A binder for this site on a bacterial DUF2185 domain-containing protein has to cover exposed hydrophobic side chains on a set of strands while also suiting the charged and polar residues of the surrounding loops and helices. Burying the greasy part is favorable, but burying a polar group without giving it a partner has a cost.

The target sequence is: MLRRVTKLNSERRKDDSWPFRDPPEVAVFISKKILSGEEWIYCVTHDADDGAWQFHPASGFISEDDVSIVSLRTVYQLDPSIESLVDLPLGHMAWRETQRNSWEIQKNET

The starting binder is an antibody Fv: VH: DVQLQESGPSLVKPSQTLSLTCSVTGDSITRQIWSWIRKFPGNRLEYMGYVFNRRFSGYNPSLKSRISITRDTSKNQYYLDLNSVTTEDTATYYCANAFVFYWGQGTLVTVSA VL: DIVLTQSPATLSVTPGNSVSLSCRASQSVLEGLHWYQQKSHESPRLLIKYASELNSGIPSRFSGSGSGTDFTLSINSVETEDFGMYFCQQNLHSPLTFGGGTKLEIK

This is the structural model for those sequences.
Amino acid sequence: MLRRVTKLNSERRKDDSWPFRDPPEVAVFISKKILSGEEWIYCVTHDADDGAWQFHPASGFISEDDVSIVSLRTVYQLDPSIESLVDLPLGHMAWRETQRNSWEIQKNET
Amino acid sequence: DVQLQESGPSLVKPSQTLSLTCSVTGDSITRQIWSWIRKFPGNRLEYMGYVFNRRFSGYNPSLKSRISITRDTSKNQYYLDLNSVTTEDTATYYCANAFVFYWGQGTLVTVSA
Amino acid sequence: DIVLTQSPATLSVTPGNSVSLSCRASQSVLEGLHWYQQKSHESPRLLIKYASELNSGIPSRFSGSGSGTDFTLSINSVETEDFGMYFCQQNLHSPLTFGGGTKLEIK
């Protein structure tokens, strides 16, 4: 049973359906395996230095050979559950044991 | 409000390295992922690759070991280096953001003896 | 690499008529398909992003549709300023790729 994600943004309007502070066109990093549907979004990092978003599979953090750049809109369309992470602070990551679990948030392990 | 301007030589000899600079104004280069695209005679467009930081940069497999895209945050510039060029590298070169929603004016580079 | 196949390669039209340009992807790109116009001696101009979203400043006679593998750019009542090259581009799979283009020319 999927749990309903608590809305993290303060409001929704018909003209303002985009939940993130980042524009939907911002480039983000994602695993090719997630894009193909082979894996799901296991871990999300929000980099302290430059605000970059990264979307990692359960098989490990993305590498140069597995990475793709896409828009944040594309990731949201693939998995709307990332909406619950709109307030994920810089320098933090969110992870979950399965695609149906709630996110667990912690400071990035560097 | 973001502007991209390519600069570099218009003529390069075969076997040399083609080196181009993109100057970015109106935003810090650390806030986006930046890319190079080229347009061949005959209207074929090719995405060459992108640079973000030391961990993340990506190159079109067709260019593999010949290409390097780097940046200098203090100058707000990023660069293309394409090694061992041939006449088939003659093209108009554009700098752009990662998704190519912003394009520079383009600079024609001819590779000729 | 994702191959984007545009058809027709050339489309001749009398101003005032409507046209549709096709772009077909070799595998699904979801809605990560964008359309550009390029006139002679100019940089490409973004017309449509994410299959159907009209870019700011683009006339409403342009529209886009499709998802997955089959996409269409439509121009209602073509004007003389619309002649030129049209490219589709996908940004879902690395490397990002462009279609071969459709030349829109006066009949």
């Amino acid at each position: 049973m999927l749990r309903r994600v608590t809305k993290l943004n303060s409001e929704r309007r018909k003209d303002d359906s985009w939940p993130f502070r980042d524009p939907p066109e911002v480039a983000v990093f994602i695993s090719k395996k997630i894009l193909s549907g082979e894996e799901w979004i296991y871990c999300v990092t929000h980099d302290a230095d430059d605000g970059a978003w990264q979307f990692h599979p359960a098989s490990g953090f993305i590498s140069e050979d597995d990475v793709s750049i896409v828009s944040l809109r594309t990731v949201y369309q693939l998995d709307p559950s990332i909406e619950s992470l709109v307030d994920l602070p810089l320098g933090h990551m969110a992870w979950r044991e399965t695609q149906r679990n709630s996110w667990e948030i912690q400071k990035n392990e560097t | 409000d973001v502007q991209l301007q390519e600069s570099g030589p218009s003529l390069v000899k075969p076997s040399q390295t083609l080196s181009l600079t993109c100057s970015v104004t109106g935003d810090s280069i650390t806030r986006q992922i930046w890319s190079w695209i080229r347009k061949f005679p005959g209207n074929r467009l090719e995405y060459m690759g992108y640079v973000f930081n030391r961990r993340f940069s990506g190159y079109n497999p067709s260019l593999k070991s010949r290409i390097s895209i780097t940046r200098d945050t203090s100058k707000n510039q990023y660069y293309l280096d394409l090694n061992s060029v041939t006449t088939e590298d003659t093209a108009t070169y554009y700098c752009a953001n990662a998704f190519v929603f912003y394009w520079g004016q383009g600079t024609l580079v001819t590779v000729s003896a | 690499d994702i191959v984007l196949t545009q058809s027709p390669a050339t489309l001749s039209v009398t101003p005032g008529n409507s046209v549709s340009l096709s772009c077909r992807a070799s595998q699904s790109v979801l809605e990560g398909l964008h359309w550009y116009q390029q006139k002679s001696h100019e940089s490409p101009r973004l017309l449509i992003k994410y299959a159907s979203e009209l870019n700011s400043g683009i006339p409403s006679r342009f529209s886009g549709s499709g998802s997955g593998t089959d996409f269409t750019l439509s121009i209602n009542s073509v004007e003389t300023e619309d002649f030129g090259m049209y490219f589709c581009q996908q940004n879902l799979h690395s490397p990002l790729t462009f279609g071969g283009g459709t030349k829109l020319e006066i009949k």

All structures and binding effects here are computed predictions, not laboratory measurements. Heavy- and light-chain residues carry the prefixes H: and L:, target residues have none, and numbering runs sequentially along each chain rather than following an antibody scheme. Each mutant is built on the running best and compared with it.

Would you keep H:Q32R + L:N91T or drop it? H:Q32 has no lasting target contact, and L:N91 only grazes I69 and V70. Drop it; predicted binding suffers. The mutant cannot be placed reliably on the target, so no contacts explain the loss.

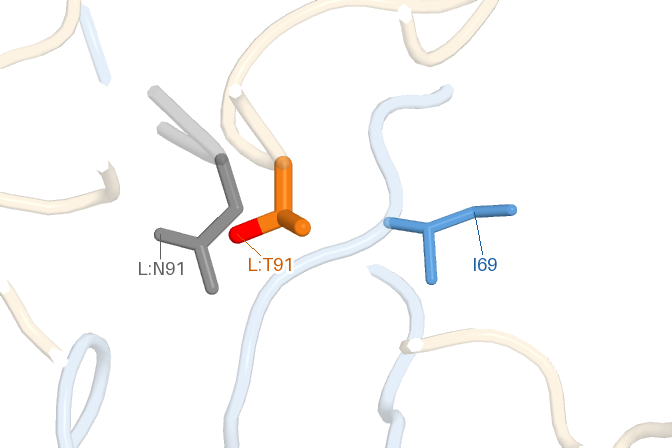
L:N91T is shown near target I69, with the old side chain gray, the new one orange and target residues blue. Here and below, any dashes link polar atoms that lie close in one sampled model; some don't hold up in repeat predictions, and the text doesn't count them.

Is H:Q32R + L:S94T likely to gain or lose affinity? H:Q32 makes no stable contact, while L:S94, in CDR-L3, hydrogen-bonds to S68. It is predicted to lose a great deal. Again the binding geometry is uncertain, and neither substitution can be blamed alone.

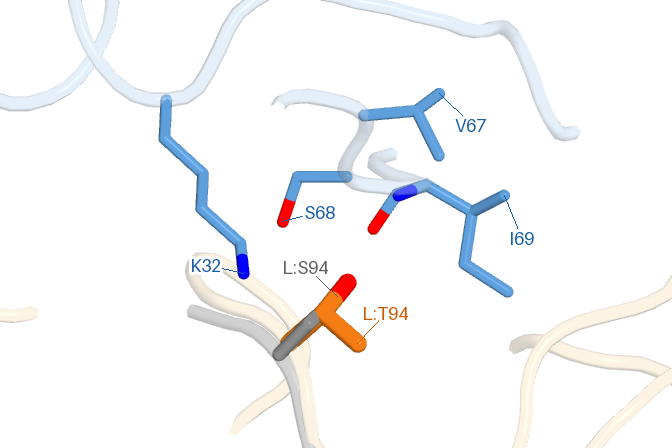
L:S94T is overlaid on the earlier design's pose, beside target K32, V67, S68 and I69.

What's the binding verdict on L:S94T + L:L96F? The serine bonds to S68, and L:L96 has no consistent partner. Very favorable: predicted binding is far stronger, and this becomes the running best.

The binder shifts, and L:F96 rests against I69. L:T94 hydrogen-bonds through its backbone to K32 and S68, and also bonds to the backbone of V67. L:L92 gains contacts with L35 and S68, and L:Y50 bonds to E25, although H:F56 and H:F99 give up some packing. The larger ring probably reaches hydrophobic surface that leucine missed, but the gain belongs to the pair.

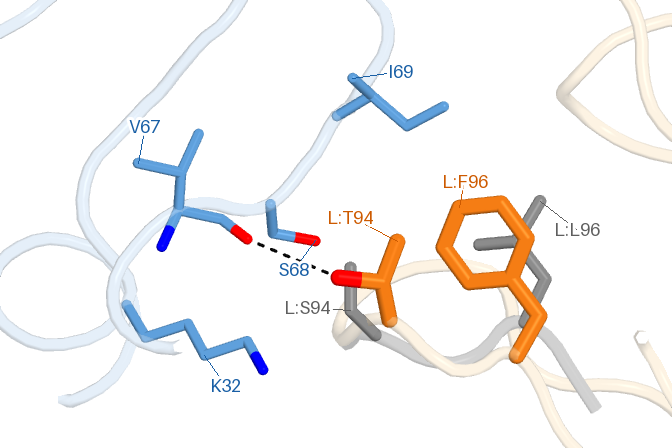
L:S94T + L:L96F is shown with target K32, V67, S68 and I69.

Is H:Q32R + L:L92F + L:H93V worth keeping? H:Q32 is still unengaged, L:L92 touches L35 and bonds through its backbone to S68, and L:H93 lies against K32 and L35. Keep it; modelled binding improves, and all three substitutions carry forward.

L:F92 spans L35 and T74, L:V93 retains the histidine's partners, and H:R32 finds none. L:L30 now meets Q77, while L:T94 trades its V67 bond for one to S68. Better nonpolar coverage around the helical L35 is a plausible reason, though no substitution is isolated.

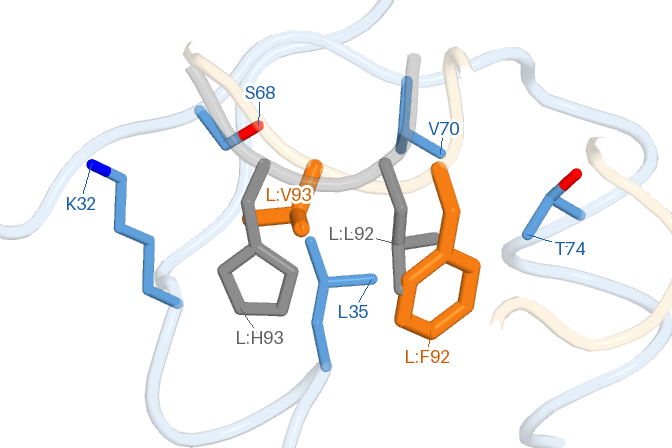
L:L92F + L:H93V is shown with target K32, L35, S68, V70 and T74.

Should affinity rise or fall with H:Y50W + H:F99A? H:Y50 sits on F29 and I69, and H:F99, in CDR-H3, covers A27, I69, V70 and S71. It is expected to fall, so the running best stands. The tryptophan keeps the tyrosine's partners and adds V67, but the alanine merely brushes E25. Uncovering the strands probably costs more than the extra packing here and elsewhere repays.

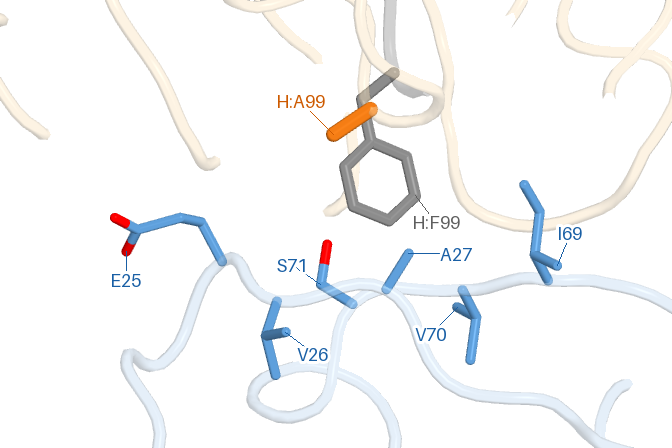
H:F99A is shown with target E25, V26, A27, I69, V70 and S71.

What's the verdict on H:R31S + H:F56N? H:R31 leans on D50, and H:F56, in CDR-H2, on F29 and Q54. Indifferent: no real change is predicted, and the pair is not adopted. The serine loses D50, and the asparagine touches only F29, suggesting that the lost contacts contribute little.

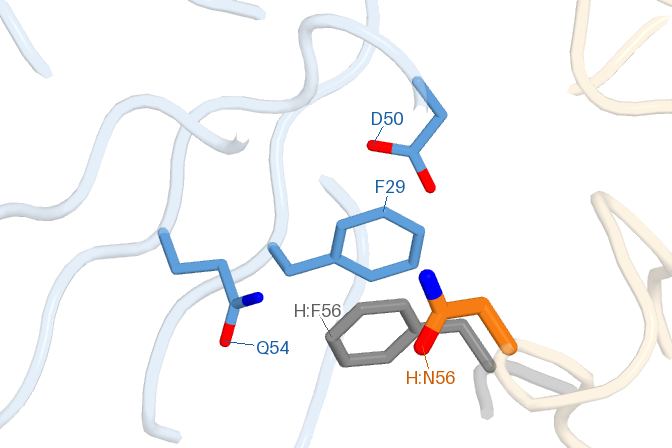
H:F56N is shown with target F29, D50 and Q54.

Would you keep or drop L:L30Y + L:T94V? L:L30 contacts Q77, while L:T94 makes backbone hydrogen bonds to K32 and S68 and also bonds to and rests against S68 with its side chain. Drop it; computed binding suffers badly. No dependable pose emerges. Valine resembles threonine in shape but lacks its hydroxyl, so a lost hydrogen bond is one suspect and the bulkier tyrosine another.

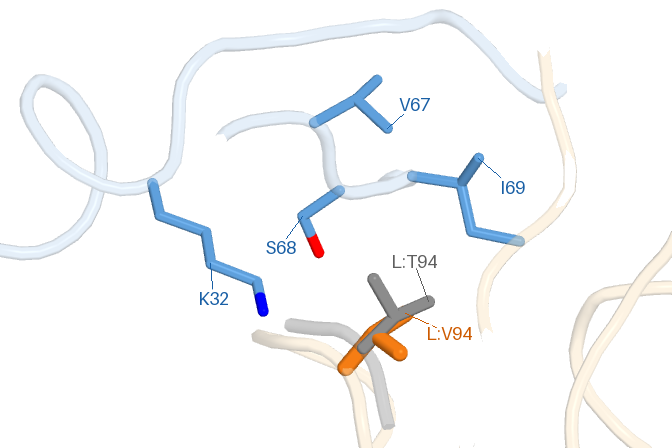
L:T94V is shown with target K32, V67, S68 and I69.

Does H:I33V + H:F56N gain or lose affinity? H:I33, in CDR-H1, touches A27, F29 and I69, and H:F56 touches F29 and Q54. Likely neither; predicted affinity holds, and the running best stays. The valine retains only A27 and the asparagine only F29. Neighboring aromatics may cover this patch well enough to tolerate the trimming.

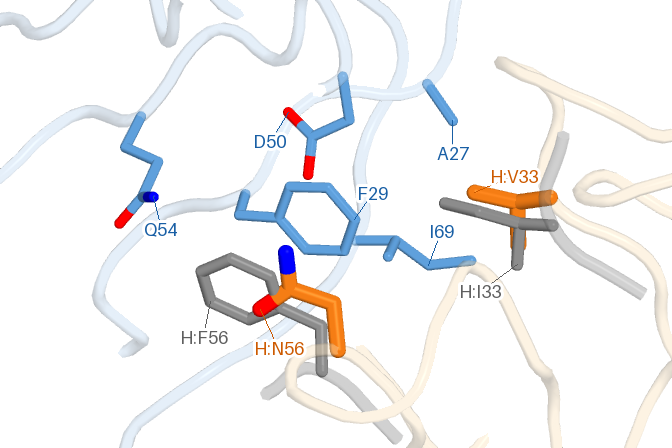
H:I33V + H:F56N is shown with target A27, F29, D50, Q54 and I69.

How does binding fare with H:F52Y + H:F56N? Both original rings contact F29, with H:F52 also meeting D50 and H:F56 meeting Q54. The prediction shows no real change, and neither substitution is retained. Tyrosine preserves the ring and its partners, which probably explains the tolerance, while asparagine again keeps just F29.

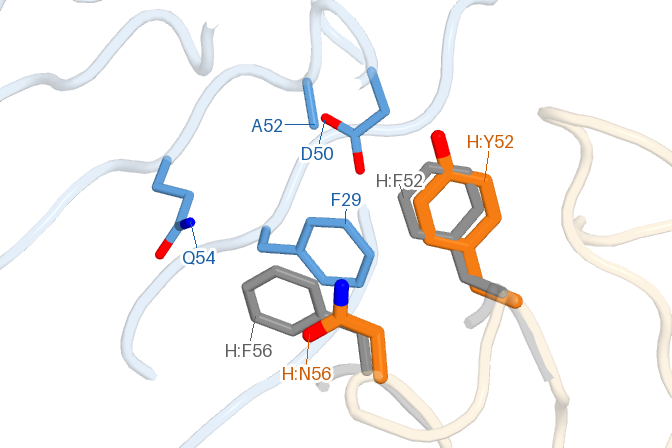
H:F52Y + H:F56N is shown with target F29, D50, A52 and Q54.

Would you hold on to H:F52I + L:Y50N? H:F52 lies against F29 and D50, and L:Y50, in CDR-L2, hydrogen-bonds to E25 while resting on E25 and R73. Drop it; predicted binding weakens.

The isoleucine scarcely reaches F29. The asparagine keeps the E25 bond but loses the packing, and the bond from H:N53 to D50 is among the losses elsewhere. Broad rings seem to offer these surfaces something that a hydrogen bond alone cannot replace, though either substitution could account for the decline.

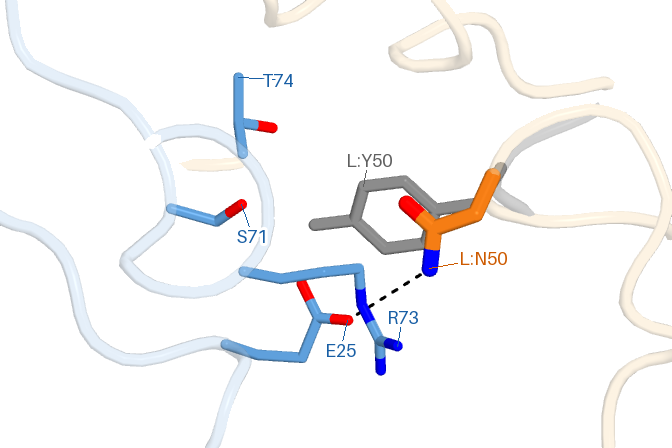
L:Y50N is shown with target E25, S71, R73 and T74.

Which way does affinity move with L:G32D + L:N55D? Neither original residue, in CDR-L1 and CDR-L2 respectively, holds a target contact. A gain is predicted, making this the running best. L:D32 now touches and hydrogen-bonds to T74, whereas L:D55 stays unengaged. A carboxylate can accept a bond from threonine's hydroxyl where glycine has no side chain to offer. That is a plausible explanation, although L:D55 could contribute indirectly.

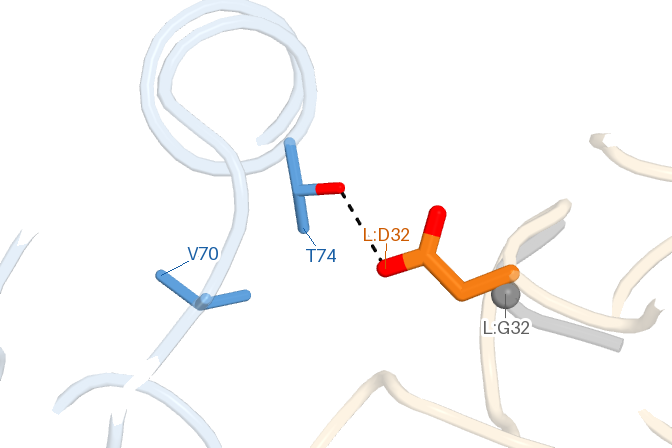
L:G32D is shown with target V70 and T74.

What's the binding verdict on H:R32E + H:F56N? H:R32 has no regular partner, and H:F56 now contacts F29, Q54 and F61. Indifferent: modelled binding is about the same, and the mutant is set aside. The pose shifts, neither new residue engages, H:R31 loses D49 and D50, and H:V2 picks up V5. This part of the interface appears accommodating.

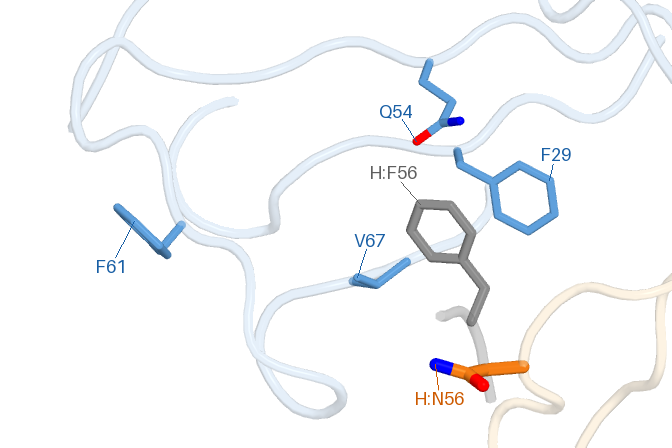
H:F56N is shown with target F29, Q54, F61 and V67.

Keep or drop H:F52Y + H:F56I? H:F52 covers F29, D50 and A52, and H:F56 covers F29, Q54 and F61. Either way; predicted binding doesn't shift, so the running best remains. Both new residues touch F29, and the tyrosine adds a hydrogen bond to D50. However, H:N53 loses its bond to D50 and H:R31 its bond to the D49 backbone, so the changes may cancel.

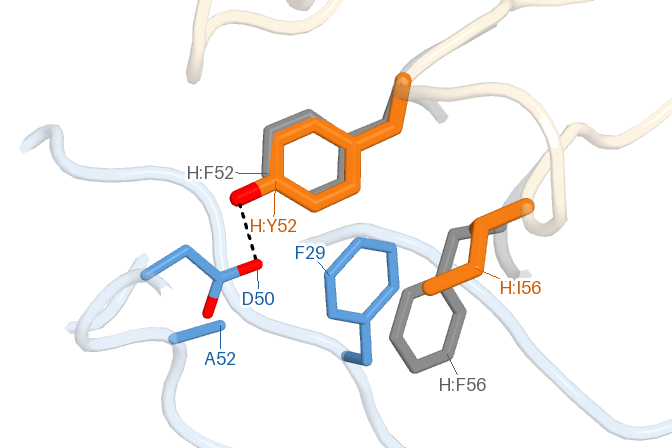
H:F52Y + H:F56I is shown with target F29, D50 and A52, the old binder overlaid on the new pose.

Is H:R54E + L:N91T likely to gain or lose affinity? H:R54 lacks a persistent contact, and L:N91 just skims I69 and V70. It is predicted to gain, and both substitutions carry forward. H:E54 is equally unengaged and L:T91 equally marginal, so their own contacts don't explain the result. Elsewhere L:K49 gains packing and a salt bridge with E25, which suggests an indirect effect.

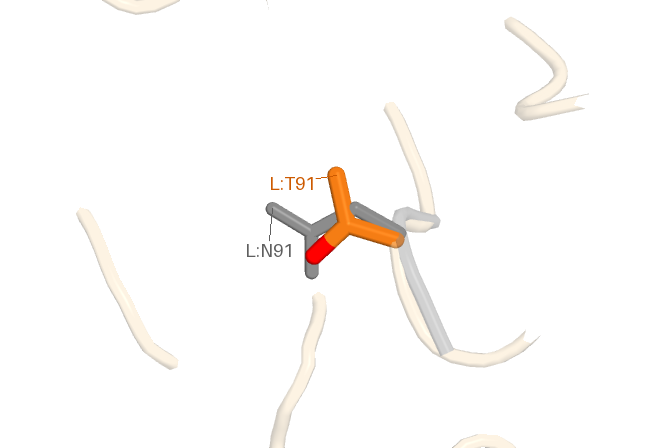
L:N91T is shown with no target residue close enough to be drawn.

What's the verdict on H:D27L + H:F101N + L:T94E? H:D27 has no stable partner, H:F101 grazes E25, and L:T94 hydrogen-bonds to K32 and S68. Very unfavorable: computed binding is far weaker, and the mutant is discarded.

The heavy-chain replacements gain no contacts. L:E94 bonds to S68 and touches I69, but the backbone bonds disappear. The pose shifts, H:F56 loses Q54 and F61, and the salt bridge from H:K64 to D65 breaks. A long, charged side chain probably unseats a closely fitted CDR-L3, though the other substitutions may share the blame.

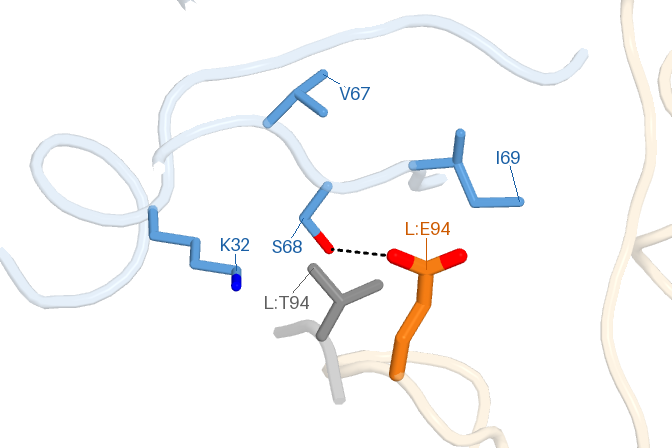
L:T94E is shown with target K32, V67, S68 and I69.

On the current running best, does H:I33V + H:F56N gain or lose affinity? Here H:I33 contacts F29 and I69, and H:F56 contacts F29, Q54, F61 and V67. Likely neither; affinity is expected to hold, and the pair is left out. The valine touches A27 and the asparagine F29. Even a ring with many neighbors can apparently be dispensable.

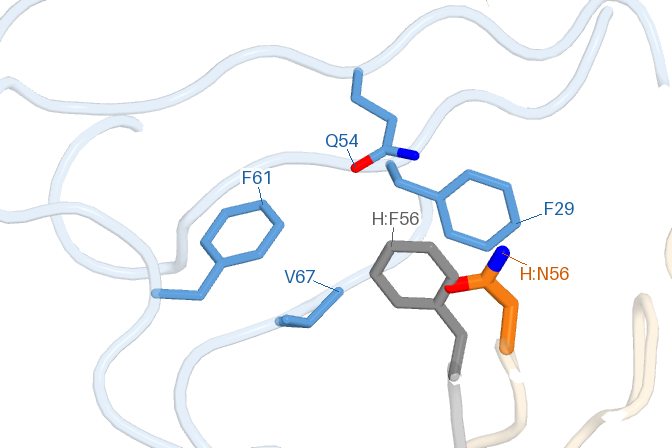
H:F56N is shown with target F29, Q54, F61 and V67.

The best design overall carries H:Q32R + H:R54E + L:G32D + L:N55D + L:N91T + L:L92F + L:H93V + L:S94T + L:L96F. It has a confidently modelled interface and is predicted to bind far better than the start.

Its sequence is: VH: DVQLQESGPSLVKPSQTLSLTCSVTGDSITRRIWSWIRKFPGNRLEYMGYVFNERFSGYNPSLKSRISITRDTSKNQYYLDLNSVTTEDTATYYCANAFVFYWGQGTLVTVSA VL: DIVLTQSPATLSVTPGNSVSLSCRASQSVLEDLHWYQQKSHESPRLLIKYASELDSGIPSRFSGSGSGTDFTLSINSVETEDFGMYFCQQTFVTPFTFGGGTKLEIK

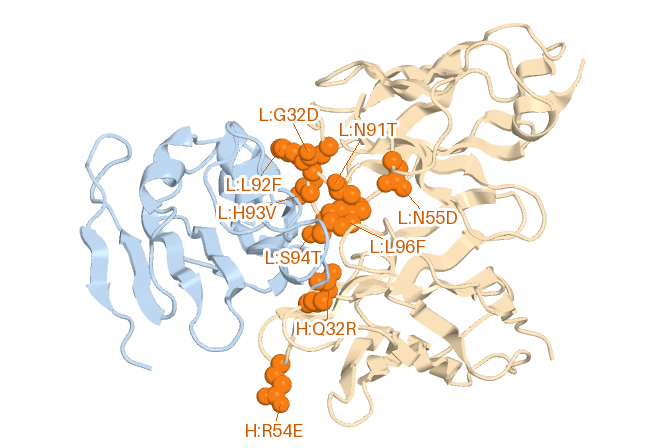
The whole final complex shows the target in pale blue and the binder in pale orange, with side chains that differ from the start as orange spheres.

For this target, the predictions favor aromatic cover over the strands, with H:F99 on A27, V70 and S71, L:F96 on I69, and rings at H:50 and H:52 around F29. They also favor hydrophobic L:F92 and L:V93 against L35. The polar surroundings suit a compact threonine at L:94 beside K32 and S68, an aspartate at L:32 for T74, and L:Y50 across E25 and R73, flanked by salt bridges from L:K49 and L:E53. By contrast, H:I33 and H:F56 tolerate smaller replacements.

The predictions discourage stripping the rings from H:99, or from H:52 and L:50 together, and putting valine or glutamate at L:94. All these preferences come from combined substitutions, and context matters: H:Q32R, L:N91T and L:S94T each appear in both a predicted loss and a predicted gain.